Target, the bacterial crossover junction endodeoxyribonuclease RuvC: MPVPTSHSEPPILRRILGVDPAASGPTGYGVIETDGRNFHVLRYGALRIPPKRQKSSPGACLQDVHALLCQLIEEFHPNALAVESVFTALNMRTALRLAEVRGVVLLAAEQHGVEVRSYSPREVKACVAGYGHADKKQMQLMVRALLKMEETPEPSDAADALAVALCHLQGEQFARRFGLSGDPRSRRSLKTVAPVAPVASRSRSAARISSPQPPR

Starting design, a helical minibinder of 94 residues: FEDLVEMLRKLIRELEELRKTRSDEEIRKHKEPWIHISQIAQILENESFTRDEIYFLAQMLHNALRRMDDPDVQEKLREFEEFLRENGYDEIIQ

Predicted starting complex, target first:
Amino acid sequence: MPVPTSHSEPPILRRILGVDPAASGPTGYGVIETDGRNFHVLRYGALRIPPKRQKSSPGACLQDVHALLCQLIEEFHPNALAVESVFTALNMRTALRLAEVRGVVLLAAEQHGVEVRSYSPREVKACVAGYGHADKKQMQLMVRALLKMEETPEPSDAADALAVALCHLQGEQFARRFGLSGDPRSRRSLKTVAPVAPVASRSRSAARISSPQPPR
Amino acid sequence: FEDLVEMLRKLIRELEELRKTRSDEEIRKHKEPWIHISQIAQILENESFTRDEIYFLAQMLHNALRRMDDPDVQEKLREFEEFLRENGYDEIIQ
């Protein structure tokens, strides 16, 4: 019987929650798991807010986004949350609405002690499709191919969220695959949260038992 | 487009061998092109491809190689461009 080695132990799994916030319309989300070599999707979709609810109770719509993200974090225990930043808003009203949704995303992550990384639309396109002006079809093609899916994920908001998660994972995978320690992250984060005690998180310690995360 | 698939696989193998001879600093200098080369390698492990997928992978590889000032990589770029012109894939070069 061969002597067990470190290679016989289960691979260390990492999970990333990708989020594509929207000013009006669905907020996309996706959870990707990797063992450092392969990617696969655990969940994806988009949160649709009925127009009546959006009109009558806009604060409740933000609460719905928050509840969704907390649910996903509690279910999947992601090592990080990757969110698309706002750089190309056509007007101030849209930009302010996106900032409100993004603030809810940051709050949910902070409450659970999940690290957040932000990526511009251009960064996501360059990372996933090889150049910053890739069109929607090219992005969807790469998302499907990298995740080995039979069909392009629907709705397109979900595909966008998966692309954000892939962008994050590709940077991590590059460093691990090529042995580059200390590789600085070149992307600017709109908010880089220092580790702080979570205000409302109660179950994070149990989830960390299986986590491959090194101490920060 | 089977010939393009075979060319992409050949180039990926050769680029991975070149990478093995480079220092961490040289790899980091061209971080994004090497990430894209790795993505192409991963996708080429799939069992089947559409024409659009292969054409896009070829464009992606072409763009990555153009961004690397490594002389050995530039030799591979020249070989790739010659193949593309000779086999009717001129649109990939721009």

The site on RuvC is mostly helical. One stretch, A126 to A129, runs into a loop at G130 and Y131. A second carries K137, Q138, L141, M142, R144, A145 and L146, with K148 in the loop beyond it. A third carries Q170, G171, F174, R177 and F178, followed by G179 and L180. Target R37, N38 and F39 complete the site. The binder faces this surface mainly with helices 3 and 4, while helices 1 and 2 approach the end around target F178.

All structures and binding effects described here are computed, and none has been observed in an experiment. Each variant adds a single mutation to the working design, meaning the best design up to that point, and is compared with it.

I35A, in binder helix 3, comes out about level with the starting design in the prediction. The isoleucine rests against the ring of target F174, and alanine still reaches that ring with only a methyl group. Elsewhere, binder E53 loses its contact with target L141. The extra carbons of isoleucine seem to add little here, perhaps because binder I27, K31 and W34 also cover F174. The working design retains I35.

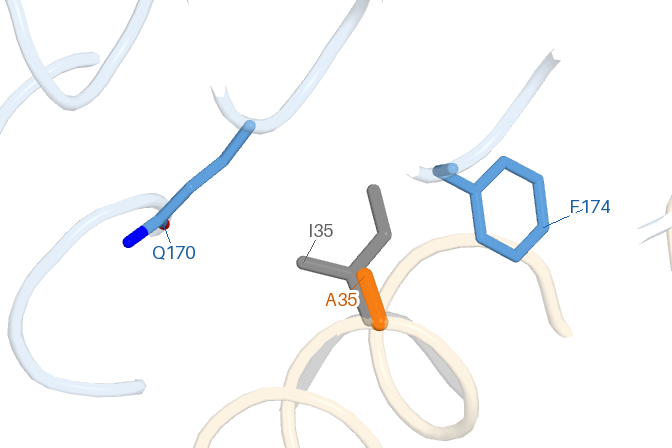
I35A beside target Q170 and F174, with the old side chain in gray, the new one in orange and target residues in blue. These views use one predicted model apiece and draw its polar contacts as dashes; the text counts only contacts that most of the models share.

With I43L, also in helix 3, the design falls behind in the prediction. I43 sits against a nonpolar patch formed by target M142, A145 and L146. With leucine, the model cannot place the binder on the target with confidence, so there are no new contacts to compare. The two side chains are isomers, but isoleucine branches next to the backbone and leucine one carbon farther out. The patch may be sensitive to that difference in shape, although an uncertain structure cannot confirm it. I43 stays.

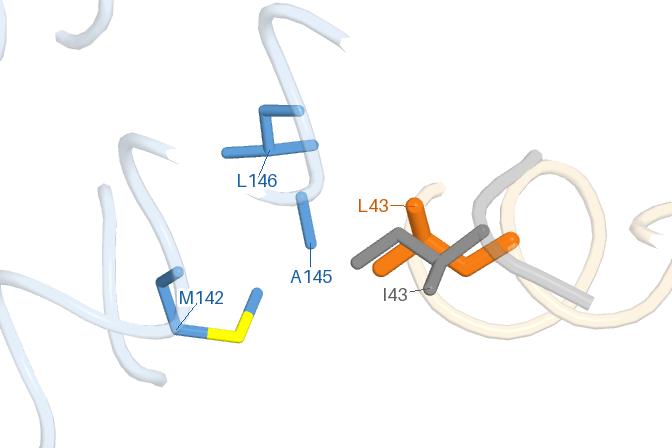
I43L and target residues M142, A145 and L146.

Q42A leaves the prediction essentially unchanged. This helix 3 glutamine only grazes target R37, F39, L146 and Q173, and the alanine only grazes target K148. Nearby, binder Q39 gains a hydrogen bond to target Q170, with no evident net benefit. A side chain with such light contacts probably has little to lose by being shortened. The mutation is not carried forward.

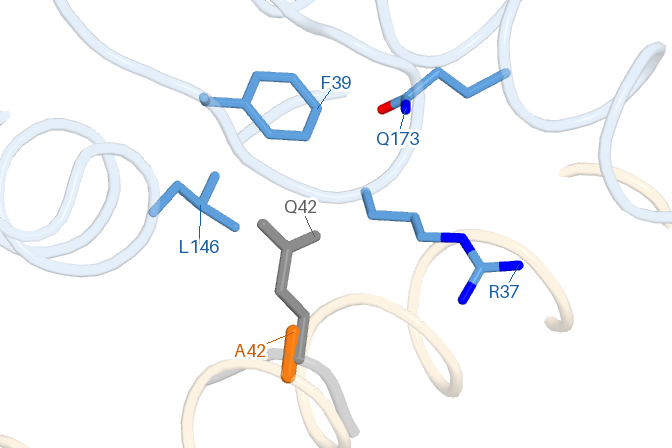
Q42A with target R37, F39, L146 and Q173.

The variant carrying E32M comes out far ahead in the prediction. The glutamate, in helix 3, has no lasting contact with the target, whereas methionine lies against target C127. A long, flexible, nonpolar side chain suits a cysteine neighbor, and it removes a charge that had no partner on the target.

The effect also extends along the binder. D24 and R28 in helix 2 both gain hydrogen bonds to the backbone of target S181, and W34 picks up target F178 as I27 lets go of it. The gain may therefore reflect both the new contact and a better seating of this end of the binder. E32M enters the working design.

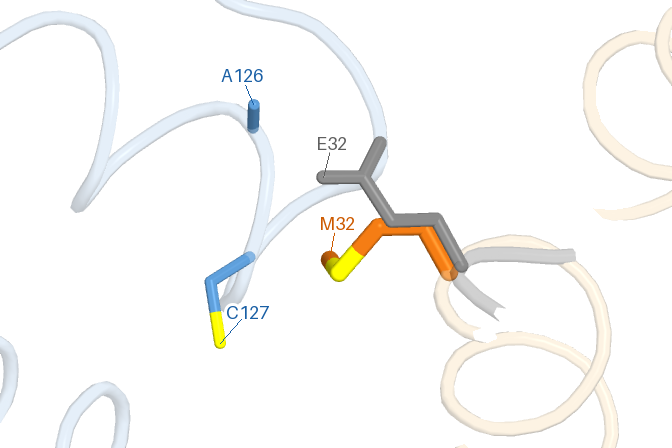
E32M next to target A126 and C127.

N87H, in helix 5, comes out neither ahead nor behind in the prediction. Neither asparagine nor histidine makes a sustained contact with RuvC from this position, so an exchange of polar side chains here has no obvious way to affect the interface. The working design keeps N87.

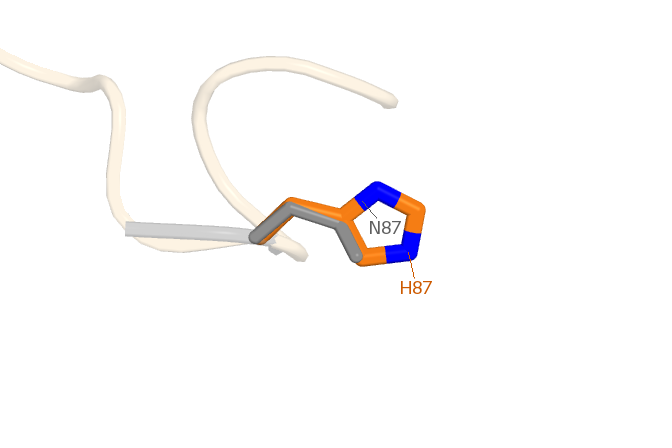
N87H, with no target residue near enough to be drawn.

For H36F, the prediction is roughly a tie with the working design. From helix 3, H36 forms hydrogen bonds to the backbone of target A126 and C127 and lies against G130. Phenylalanine cannot make those bonds, and instead makes nonpolar contact with target V128, A129, G130 and M142.

The binder also settles into a different position. Its M32, I40 and F49 gain contacts with target A126, M142 and L141, respectively, while R28 loses its packing with target L180, W34 with F178, and F56 with A129. In this background, the new packing appears to make up for what is lost. H36 is retained.

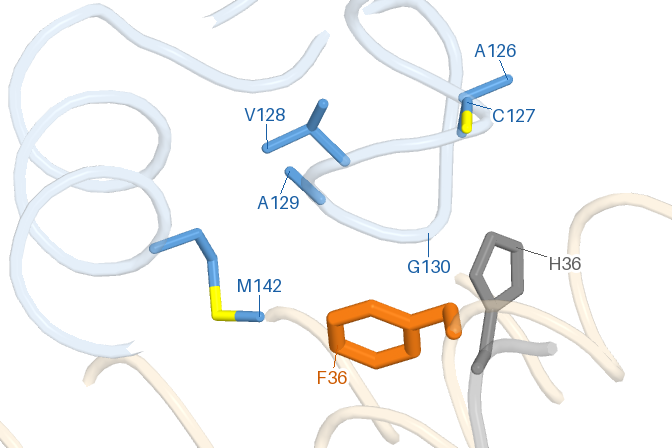
H36F among target A126, C127, V128, A129, G130 and M142.

M60S, in helix 4, puts the design far behind in the prediction. The methionine spans target A129, G130 and M142, while serine does no more than brush A129. Alanine and glycine offer little side chain of their own, so the binder probably has to supply the bulk that fills this space, and serine is both short and polar.

Binder L57 gains contact with target M142 and M32 with target A126, but these evidently do not compensate. The hydrogen bond from binder R28 to target S181 and the contact between binder W34 and target F178 also disappear. M60 stays in place.

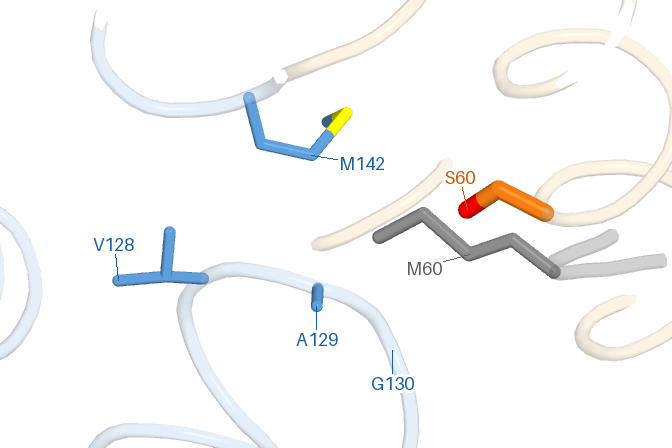
M60S facing target V128, A129, G130 and M142.

R28K, in helix 2, finishes about even in the prediction. The arginine lies along target L180 and hydrogen bonds to the backbone of S181. Lysine keeps the positive charge but makes only a glancing contact with target F174. Binder D24 also loses its bond to the S181 backbone, and H36 its bond to the backbone of target C127. The contacts alone would suggest a cost and do not explain the level result. One reading is that the bonds to S181 contribute little. The working design continues with R28.

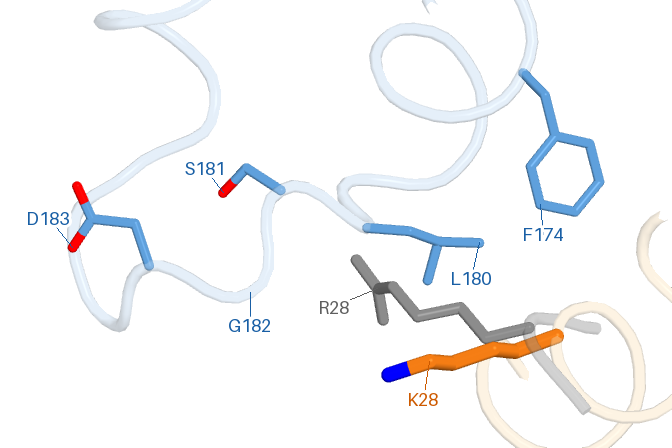
R28K with target F174, L180, S181, G182 and D183.

M32V lands far behind in the prediction. Methionine reaches target C127, whereas valine, like the original glutamate, holds no consistent contact with the target. The other gains that arrived with methionine go too: the bonds from binder D24 and R28 to the backbone of target S181, and the contact of binder W34 with target F178. A new salt bridge between binder E16 and target R177 does not rescue the variant.

Since valine is also uncharged and nonpolar, removing the glutamate's charge is unlikely to be the whole benefit of methionine. The position seems to need nonpolar character together with reach, and valine's branching may also suit a helix less well. M32 is kept.

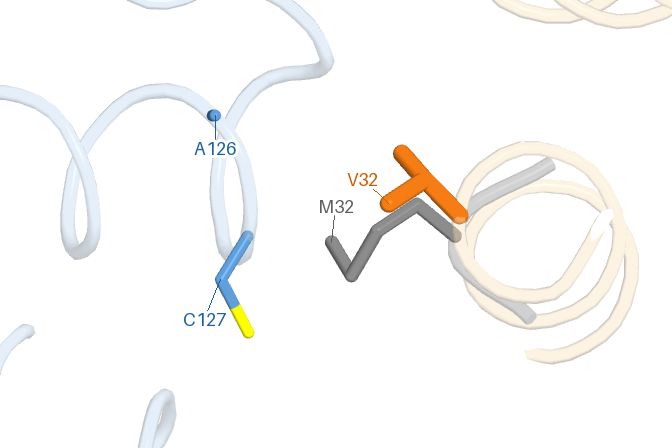
M32V near target A126 and C127.

With W34M, in helix 3, the design comes out ahead in the prediction. In the working design the tryptophan touches target F178. The methionine turns to target F174 instead, and binder D24 and I27 take up contact with F178. A slimmer, more flexible side chain may let helices 2 and 3 fit more comfortably around the two aromatic rings.

The improvement comes despite some apparent costs. Binder D24 loses its hydrogen bonds to target S181 and its contact with L180, and binder R19 moves close to target R177, another positive charge. This again suggests that the S181 bonds are dispensable. W34M joins E32M in the working design.

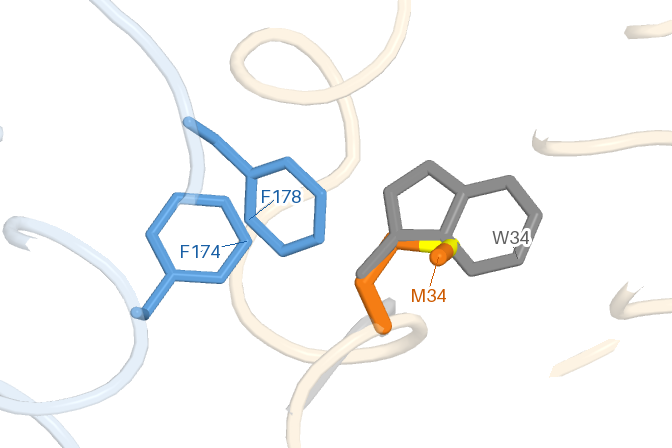
W34M alongside target F174 and F178.

H36F, now made in the design that carries M34, comes out far behind in the prediction. As before, the histidine's hydrogen bonds to the backbone of target A126 and C127 are lost and the binder moves on the target. The phenylalanine contacts target A129, G130 and M142, but this time not V128.

Binder Q39 also loses its bond to the C127 backbone, and D24 and R28 lose contact with target F178 and F174, respectively. New contacts from binder R28 to target L180, F56 to K137 and L57 to L141 do not make up the difference. Phenylalanine seems able to stand in for histidine only when the rest of the interface rearranges favorably, so a mutation that is neutral in one background can be costly in a very similar one. The histidine remains.

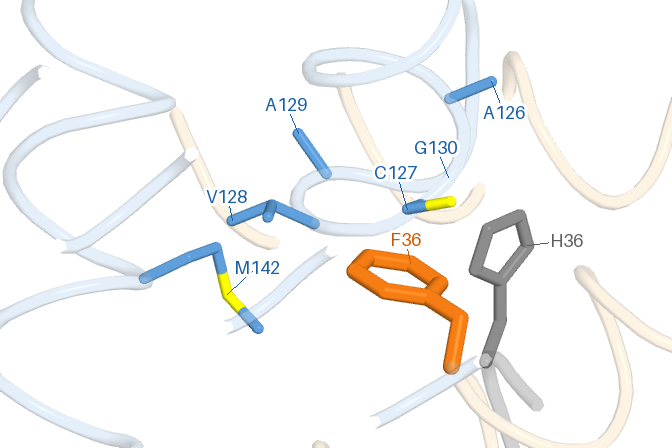
H36F in the M34 background, with target A126, C127, V128, A129, G130 and M142.

Q39E, in binder helix 3, trails far behind in the prediction. The glutamine hydrogen bonds to the backbone of target C127 while lying against M142, L146 and Q170. Glutamate keeps the contacts with M142 and L146 and forms a hydrogen bond to Q170, but the bond to C127 is gone.

The two side chains are nearly the same shape, which points to chemistry as the cause. Glutamine's amide can donate a hydrogen bond to a backbone carbonyl, whereas a carboxylate cannot, and it brings a charge into largely nonpolar surroundings. Farther away, binder D24 loses contact with target F178, and R28 loses both its contact with F174 and its bond to the F178 backbone. The working design holds on to Q39.

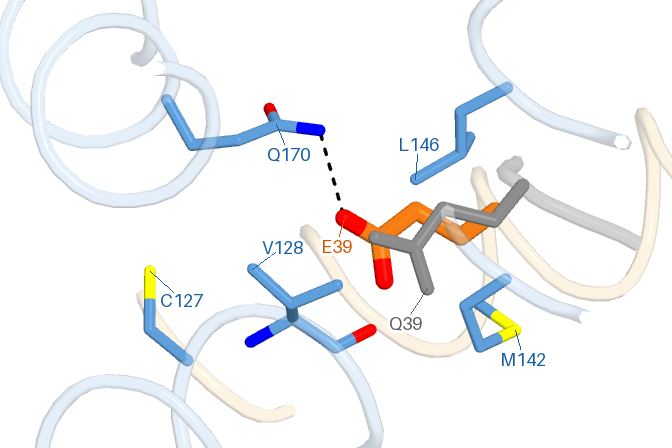
Q39E surrounded by target C127, V128, M142, L146 and Q170.

The prediction places H36I far behind the working design. Isoleucine preserves the contact with target G130, but it cannot bond to the backbone of A126 or C127 and finds no new partners. Binder D24 and R28 lose the same contacts with target F174 and F178 as in Q39E. Across the variants at position 36, losing the histidine's hydrogen bonds appears costly unless enough new packing replaces them, which happens only for phenylalanine in the earlier background. H36 is again kept.

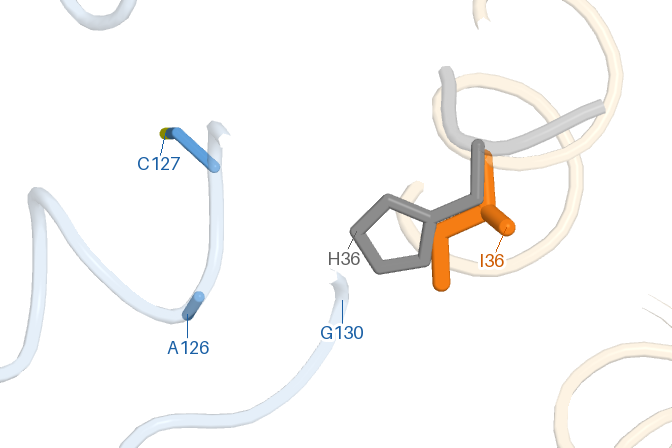
H36I beside target A126, C127 and G130.

F56H, in helix 4, moves the design ahead in the prediction. The phenylalanine sits among target A129, Q138, L141 and M142. Histidine gives up L141 but stays against Q138 and M142, and it forms a hydrogen bond to the backbone of A129. Binder M60 also picks up contact with target G130.

Histidine keeps a flat ring for packing and adds polar nitrogens, a combination that plausibly suits a spot where nonpolar side chains border accessible backbone. It now engages the same stretch of target backbone as binder H36 and Q39. F56H is added to the working design.

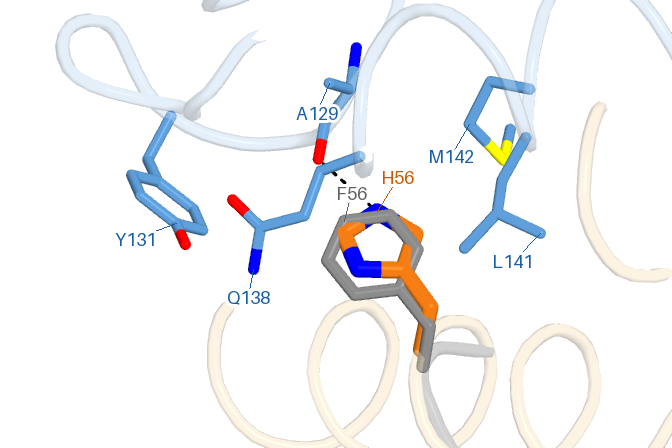
F56H with target A129, Y131, Q138, L141 and M142.

E45S makes no appreciable difference in the prediction. Although it belongs to helix 3, which supplies much of the interface, position 45 has no persistent target contact as either glutamate or serine. Its charge and length seem to matter little to the complex, and E45 is left as it is.

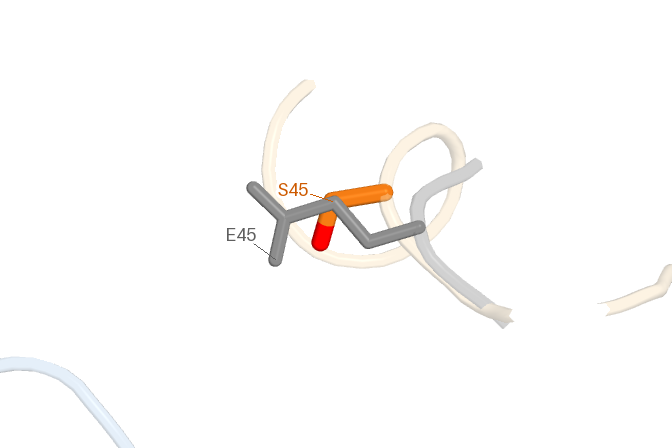
E45S, with no target residue close enough to appear.

The best design overall carries E32M, W34M and F56H. It comes out far ahead of the starting design in the prediction, and its interface is modelled with confidence.

Final sequence: FEDLVEMLRKLIRELEELRKTRSDEEIRKHKMPMIHISQIAQILENESFTRDEIYHLAQMLHNALRRMDDPDVQEKLREFEEFLRENGYDEIIQ

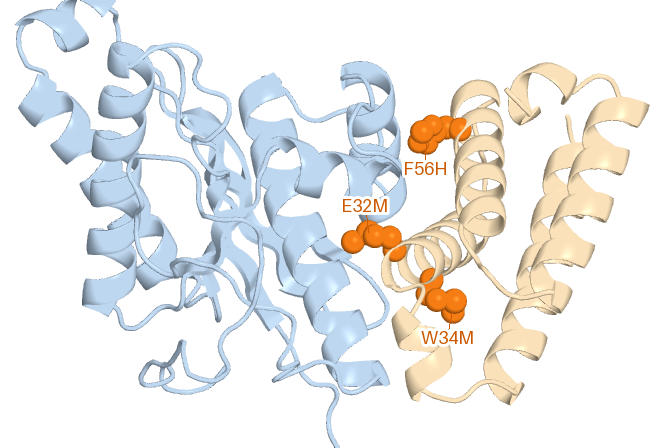
The whole final complex, with the target in pale blue, the binder in pale orange and the side chains that differ from the start as orange spheres.

Against RuvC, the predictions favor a binder that hydrogen bonds to the target backbone from A126 to A129 and surrounds those bonds with well-fitted nonpolar contacts. The bonds come from neutral polar side chains: binder H36 to target A126 and C127, Q39 to C127, and H56 to A129. For packing, the predictions favor long, flexible methionines at binder position 32 against target C127, at 60 across A129, G130 and M142, and at 34 against F174, with helix 2 covering F178. Isoleucine is preferred to leucine at binder position 43, against target M142, A145 and L146.

The changes to avoid, on these predictions, are short side chains at binder positions 32 and 60, a negative charge at 39, and nonpolar replacements at 36, which at best break even. Positions 28, 35, 42, 45 and 87 each tolerate the one substitution tried, without gaining from it. The final model also has salt bridges from binder D52 to target K137 and from E53 to R144, but no variant mutates either residue, so their contribution to predicted binding is unknown.